# Side-chain swaps in an antibody Fv against an SseB domain protein

Target, the SseB protein N-terminal domain-containing protein from Planctomycetia: MSDSTPNVHEAINNGDVPDIHSKILASEFILLSTSKAGENEEENVGALTAELEDVEVLIAFTSEENAKAFVDEMDDLFAEDESVDGILVNGSAMLEYMPDGYGLLLDPELEPCSLMKPDVTASVLALQN

Starting Fv, with heavy chain (HC) and light chain (LC) each numbered sequentially: VH: DVQLQESGPGLVKPSQSLSLTCSVTGYSKLSLYRWNWIRQFPGNKLEWMGYIRFDGIIYYNPSLKNRVSITRDTSKNQFFLKLNSVTAEDTARYYCTRVRGKKSYWGQGTLVTVSA VL: DIVMTQSQKFMSTSVGDRVSITCKASQNINNKLAWYQQKPGQSPKLLIYSASNRHTGVPDRFTGSGSGTDFTLTINNMKSEDLADYFCQQSYSLPYTFGAGTKLELK

Structure prediction before any mutation:
Amino acid sequence: MSDSTPNVHEAINNGDVPDIHSKILASEFILLSTSKAGENEEENVGALTAELEDVEVLIAFTSEENAKAFVDEMDDLFAEDESVDGILVNGSAMLEYMPDGYGLLLDPELEPCSLMKPDVTASVLALQN
Amino acid sequence: DVQLQESGPGLVKPSQSLSLTCSVTGYSKLSLYRWNWIRQFPGNKLEWMGYIRFDGIIYYNPSLKNRVSITRDTSKNQFFLKLNSVTAEDTARYYCTRVRGKKSYWGQGTLVTVSA
Amino acid sequence: DIVMTQSQKFMSTSVGDRVSITCKASQNINNKLAWYQQKPGQSPKLLIYSASNRHTGVPDRFTGSGSGTDFTLTINNMKSEDLADYFCQQSYSLPYTFGAGTKLELK
């Protein structure tokens, strides 16, 4: 029932672009949205990203359990007036959401954790037609 | 093993700006961090000055927000503090810190003296 | 701003004693409190996070307790290497704030 999650991480680690694309399309992901109380939540809705050493990435999770584990572990990193919400997306929708030039960081602070670099991400997106 | 190293001038004249650099080594490539500037005055009082978070969001202590700026160079894994219009009351030991989860790691601090 | 009050600026103690250092928050901060130890010439080191959880490598003679507004750091069987300044810090809301510190000294 849950066979797709380990396969996505392995595909990313192998750098096999067609396999990554296929595995992502077969999967669902959780994105995290942050917003501040007192600001227009509609205008501030956006998926959580990170600036790593030399790349920018979209943060995504392979399960609701992983997303919750991350939020629980990292709860002191968010301001009290920030809300953090999980958004379930299918793999196709996640790929369409990807900002230009971004990579994907999958299940950060957890095991397994995978980075899909921007170049690989661009190659995967090229398969989307 | 994470290491943080503060650097910058130790003496600054009143009304000028102080600028400090925090250089970070020994980090995990895939870990998500929050970086803070904290200062300690003579008499040991600690003041949180602000942070920059892994997603680029910056928060400043309101008592300082018109004078303080925090920036970051992601390619060098460095982040920076600038404090404008300093007075003798800004004399302190300045620390950069890194937080991952609920755990913090501190640099050794650098003393900045504001004097004519 | 949340004010963190450590009413004891100095405490005289002896090796082997049980020492309690208090910290009071000006409003409810749940369990979002950390305790730091600072020895002369060193930077602060995290001892306790989330009010009661010991950081890795912290001896079990250090115990954090409390929630809401009243917090205590307890040192059982005080040792000479425990002589230091101790600070509480809240991470409940910005700006983060520290207590003024408590210095442990030998009698």

All structures and outcomes here are computed predictions, and none has been confirmed by experiment.

## 1. HC F54S

HC F54, in CDR-H2, rests against target L48, A50, I59 and L77 and shares a backbone hydrogen bond with target E51. The predicted binding call for F54S is a large loss.

The mutant cannot be placed reliably on the target. Serine is probably too small and polar to cover the hydrophobic patch under the ring. The starting Fv remains the parent sequence.

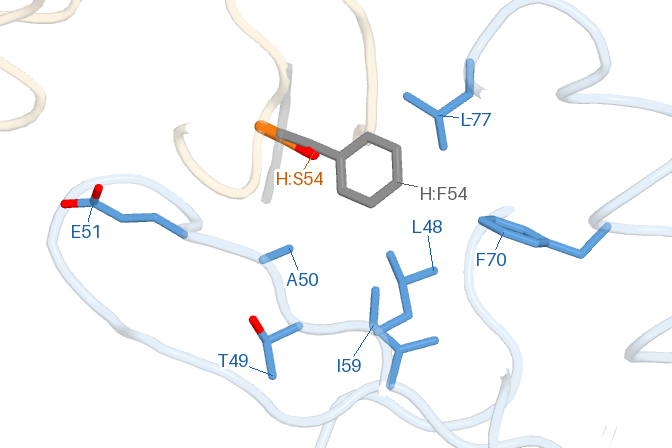
HC F54S, with the old side chain gray, the new one orange, and target L48, T49, A50, E51, I59, F70 and L77 blue. Here and below, any dashes link polar atoms that lie close in one sampled model; the text counts only contacts that most of the models share.

## 2. HC R34W

HC R34, in CDR-H1, hydrogen bonds to the backbone of target D76 and touches target L77. Under R34W, predicted affinity holds about steady.

Tryptophan lies against both target residues without the hydrogen bond, and HC K102 loses its salt bridge to target D75. Added packing may roughly offset the lost polar contacts. The swap is not kept.

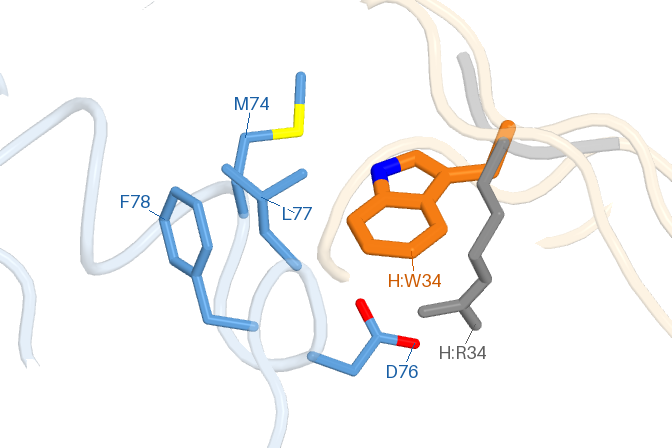
HC R34W beside target M74, D76, L77 and F78.

## 3. HC R34I and HC R100H

HC R34 contacts target D76 and L77, while HC R100, in CDR-H3, forms a salt bridge with target E109. The computed change in binding for the pair is an increase.

HC I34 keeps the contact with target L77, and HC H100 touches and hydrogen bonds to target E109. HC K102 gains a salt bridge to target D76, though HC F54 slips off target A50 and L77. A compact hydrophobic residue may suit the target's leucine, but neither swap is tested alone. Both enter the parent sequence.

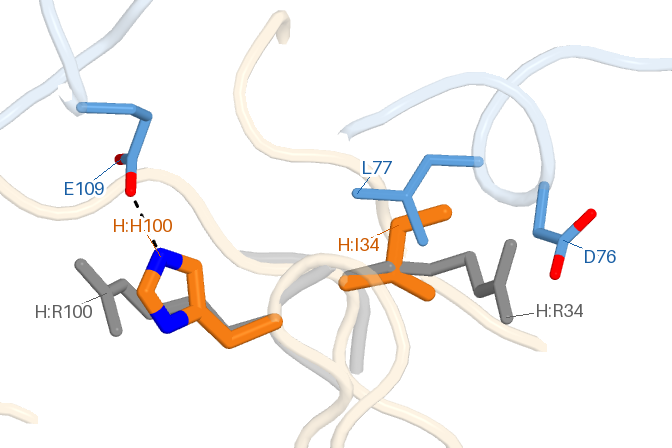
HC R34I and R100H with target D76, L77 and E109.

## 4. HC L30T

HC L30, in CDR-H1, leans on target C113 and L115. The predicted binding call for L30T is a gain.

Threonine meets target L105, and its neighbors adjust: HC L32 reaches target M74, HC Y33 hydrogen bonds to the backbone of target E51, and HC F54 regains target A50. CDR-H3 gives up contacts with target D75, L77 and E109. The smaller side chain plausibly lets CDR-H1 settle more closely. L30T is carried forward.

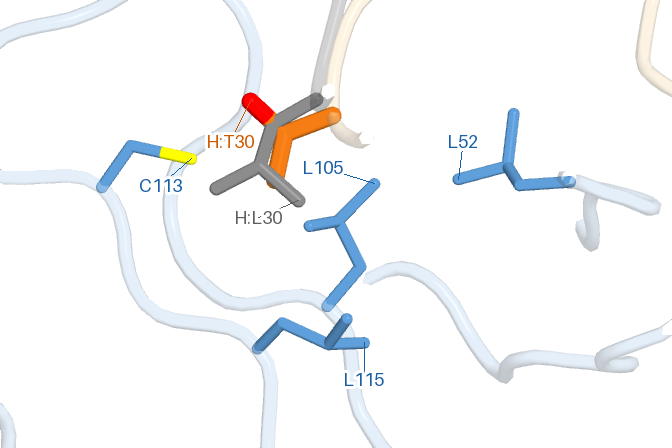
HC L30T among target L52, L105, C113 and L115.

## 5. HC S31N and HC Y33F

In CDR-H1, HC S31 only grazes target L52 and E109. HC Y33 lies against target L52 and hydrogen bonds to the backbone of target E51. Under these swaps, modelled affinity goes down sharply.

HC N31 remains peripheral, while HC F33 has no consistent contact. HC T30, L32 and R72 also lose packing. Removal of the tyrosine hydroxyl is a likely cause, although a cost from the asparagine cannot be excluded. The parent sequence stands.

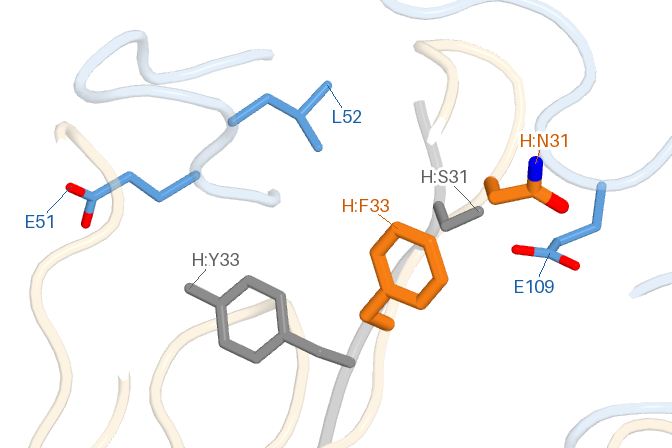
HC Y33F and S31N near target E51, L52 and E109.

## 6. HC G101S and LC L94D

Both old residues hydrogen bond through their backbones: HC G101 in CDR-H3 to target D76, and LC L94 in CDR-L3 to target E80. The predicted change in binding is an increase.

HC S101 both touches and hydrogen bonds to target D76, while LC D94 makes no lasting contact. HC R98 gains a salt bridge to target D76, and HC F54 extends to target L77 and F78, though HC L32, R53 and H100 shed some packing. Fuller engagement of the target's aspartate may explain the gain, but the swaps cannot be judged separately. Both join the parent sequence.

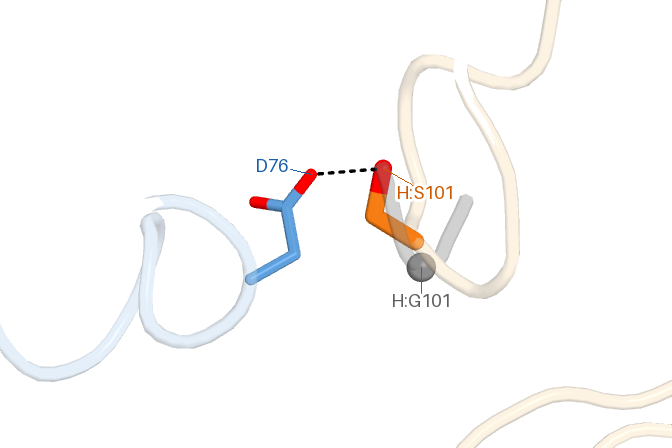
HC G101S next to target D76.

## 7. HC Y33P and HC F54N

HC Y33 holds target E51 and L52, and HC F54 now covers target L48, A50, I59, L77 and F78. The predicted binding call for this mutant is a large loss.

HC P33 still touches target L52 but lacks the hydrogen bond. HC N54 retains the backbone pairing with target E51 and bonds to the backbone of target T49, yet the hydrophobic packing disappears. As with F54S, a small polar residue seems a poor substitute for the ring, and proline may add its own cost. Neither swap is kept.

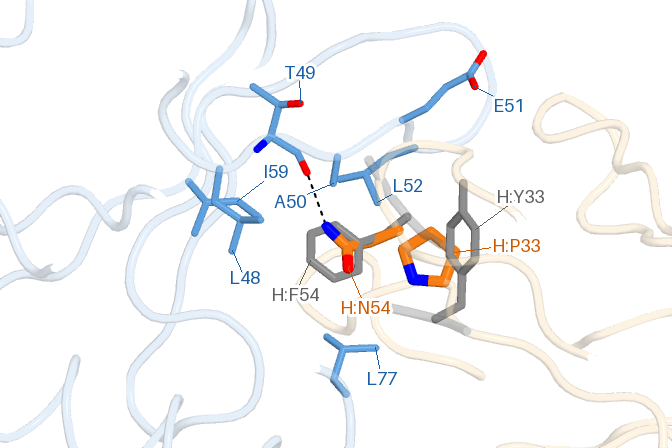
HC F54N and Y33P with target L48, T49, A50, E51, L52, I59 and L77.

## 8. HC I34R and HC H100K

HC I34 sits against target L77, and HC H100 now only brushes target D76. Under these swaps, expected affinity falls steeply.

HC R34 still touches target L77, while HC K100 meets target M74 and forms a salt bridge with target E109. However, the links from HC L32 to target I59, HC Y33 to target E51 and HC R98 to target D76 are lost. Long cationic side chains here may unsettle their neighbors, even on an acidic surface. The parent sequence is unchanged.

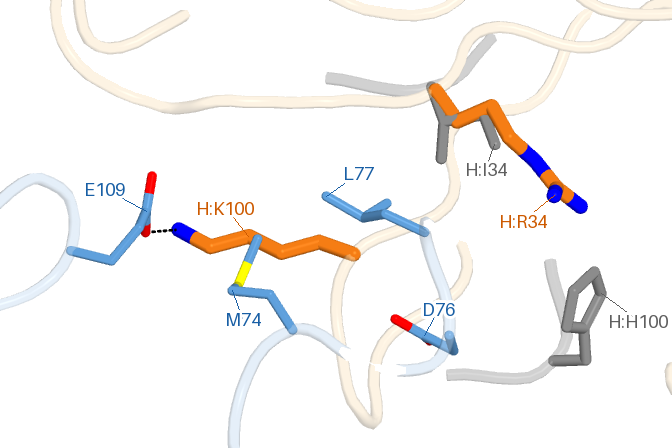
HC H100K and I34R with target M74, D76, L77 and E109, the old binder overlaid on the new pose.

## 9. HC L32F

HC L32, in CDR-H1, nestles among target I59, F70, L77 and P108, with a backbone hydrogen bond to target E109. The computed change in binding for L32F is a large decrease.

Phenylalanine spreads further, reaching target A50, L52, M74 and L105, but the backbone hydrogen bond is gone. HC T30 loses target L105, HC F54 loses target I59, and HC K102 loses its salt bridge to target E73. The ring probably crowds a surface that several binder residues share. Leucine stays.

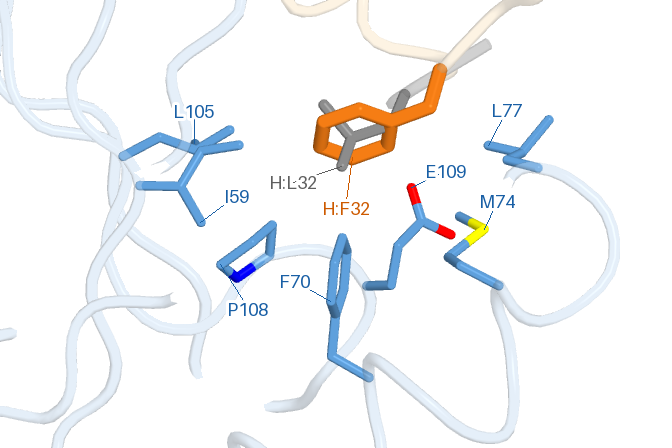
HC L32F among target I59, F70, M74, L77, L105, P108 and E109.

## 10. HC V99T and LC Y92H

HC V99, in CDR-H3, has only marginal contact with target D76, and LC Y92, in CDR-L3, rests on target E80. The predicted binding call for the pair is a large loss.

HC T99 remains marginal, and LC H92 still meets target E80. New polar contacts form elsewhere, but HC L32, Y33 and F54 lose their links to target I59, E51 and F78, respectively. Those indirect losses may matter, since the local contacts do not explain the result. Both swaps are dropped.

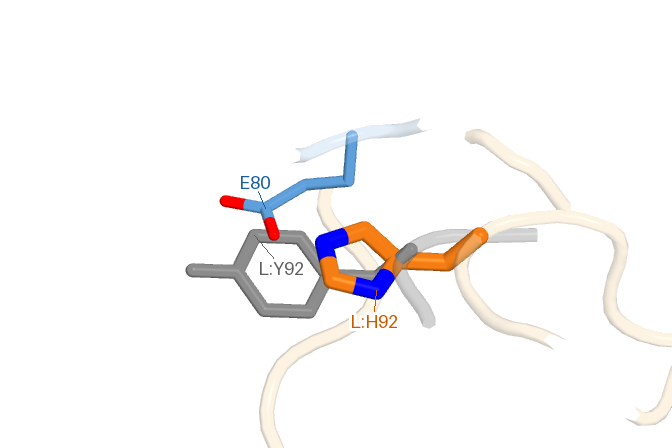
LC Y92H beside target E80.

## 11. HC D55R and HC S101Q

HC D55, in CDR-H2, touches target L48, and HC S101 hydrogen bonds to target D76. Under these swaps, predicted affinity goes down by a wide margin.

No dependable bound arrangement emerges. Both side chains grow and one reverses charge, so crowding or altered electrostatics could be responsible. The parent sequence is retained.

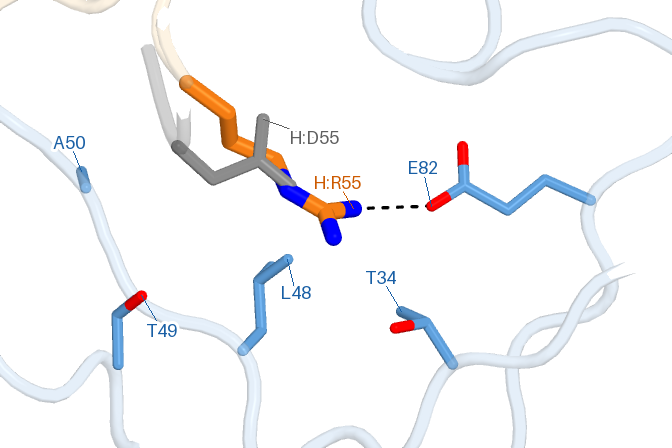
HC D55R near target T34, L48, T49, A50 and E82.

## 12. HC R53Y and HC K102N

HC R53, in CDR-H2, forms a salt bridge with target E82 and hydrogen bonds to the backbone of target L77. HC K102 pairs with target E73. The modelled change in binding is a large decrease.

The mutant's placement is too uncertain to assign contacts. Each swap removes a positive charge facing a target glutamate, which may account for the decline, though their shares are unknown. Neither is carried forward.

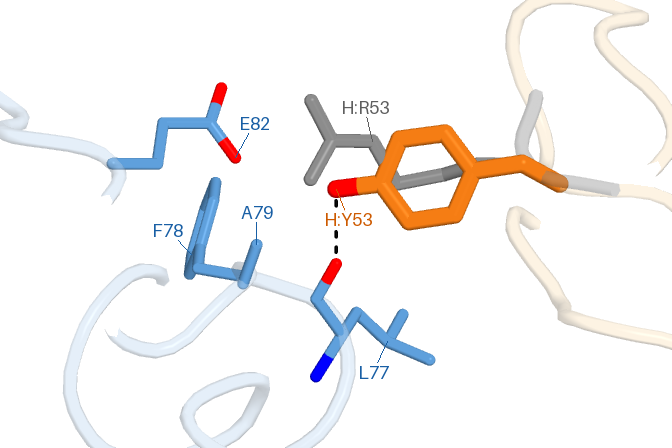
HC R53Y with target L77, F78, A79 and E82.

## 13. HC K29I

HC K29, in CDR-H1, lies alongside target E53. The predicted binding call for K29I is a large loss.

The prediction yields no trustworthy complex, and the modest original contact does not explain so large an effect. Lysine may supply useful charge near the glutamate, or branched isoleucine may distort the loop. Lysine stays.

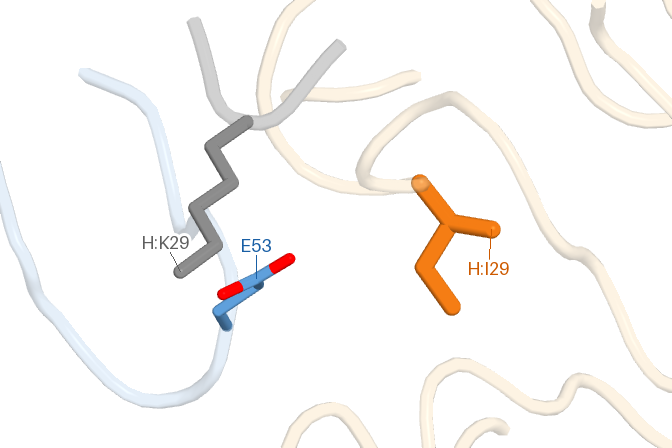
HC K29I beside target E53, the mutant overlaid on the parent's pose.

## 14. HC L32N and HC F54W

HC L32 and F54 share target I59 and L77. The leucine also reaches target F70 and P108, and the phenylalanine target L48, A50 and F78. Under these swaps, computed affinity drops sharply.

The mutant has no well-defined position on the target. Asparagine brings a polar amide to a hydrophobic site, and tryptophan may be too bulky, so either could be the cause. Neither swap is kept.

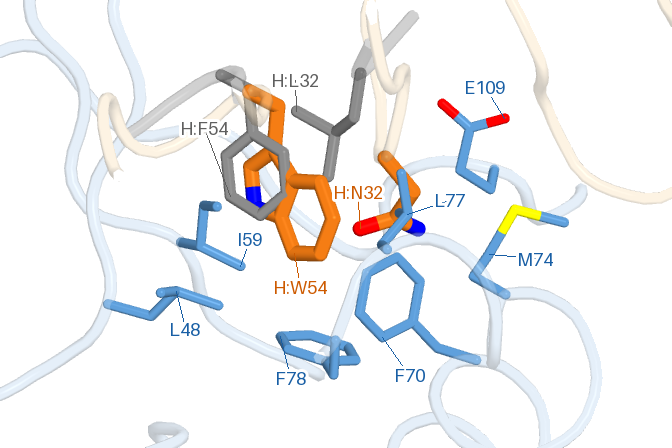
HC L32N and F54W with target L48, I59, F70, M74, L77, F78 and E109, the mutant overlaid on the parent's pose.

## What the predictions favor

Mutant 6 is the best design overall, with predicted binding far better than that of the starting Fv. It carries HC L30T, R34I, R100H and G101S, plus LC L94D.

Final sequence: VH: DVQLQESGPGLVKPSQSLSLTCSVTGYSKTSLYIWNWIRQFPGNKLEWMGYIRFDGIIYYNPSLKNRVSITRDTSKNQFFLKLNSVTAEDTARYYCTRVHSKKSYWGQGTLVTVSA VL: DIVMTQSQKFMSTSVGDRVSITCKASQNINNKLAWYQQKPGQSPKLLIYSASNRHTGVPDRFTGSGSGTDFTLTINNMKSEDLADYFCQQSYSDPYTFGAGTKLELK

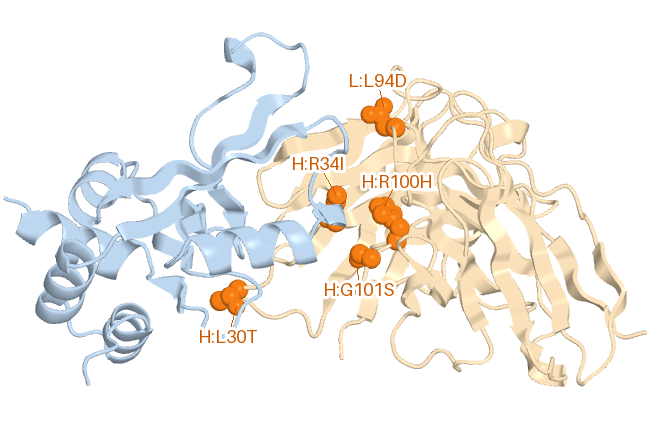
The whole final complex, with the target pale blue, the binder pale orange, and side chains that differ from the start as orange spheres.

The predictions favor a closely fitted hydrophobic center, with HC L32 and F54 covering target L48, A50, I59, F70, L77, F78 and P108. Beside it they favor a small threonine at HC 30 and a tyrosine at HC 33 that bonds to the backbone of target E51. HC I34 against target L77 and HC S101 against target D76 also fit, although each arrives with a second swap.

Around that center, the models favor positive charges placed to meet the target's acids: HC R53 with E82, HC R72 with E51, HC R98 with D76, HC K102 with E73, HC K103 with E109, and LC K32 with D75 and E80. They also favor keeping HC K29 beside target E53.

The clearest things to avoid are a small polar residue at HC 54, an aromatic ring at HC 32 and isoleucine at HC 29. Paired swaps also argue against neutralizing HC 53 and 102 together, or placing long cations at both HC 34 and 100. Extra contacts and extra positive charge do not ensure better predicted binding, especially when the existing fit of HC L32, Y33 and F54 is disturbed.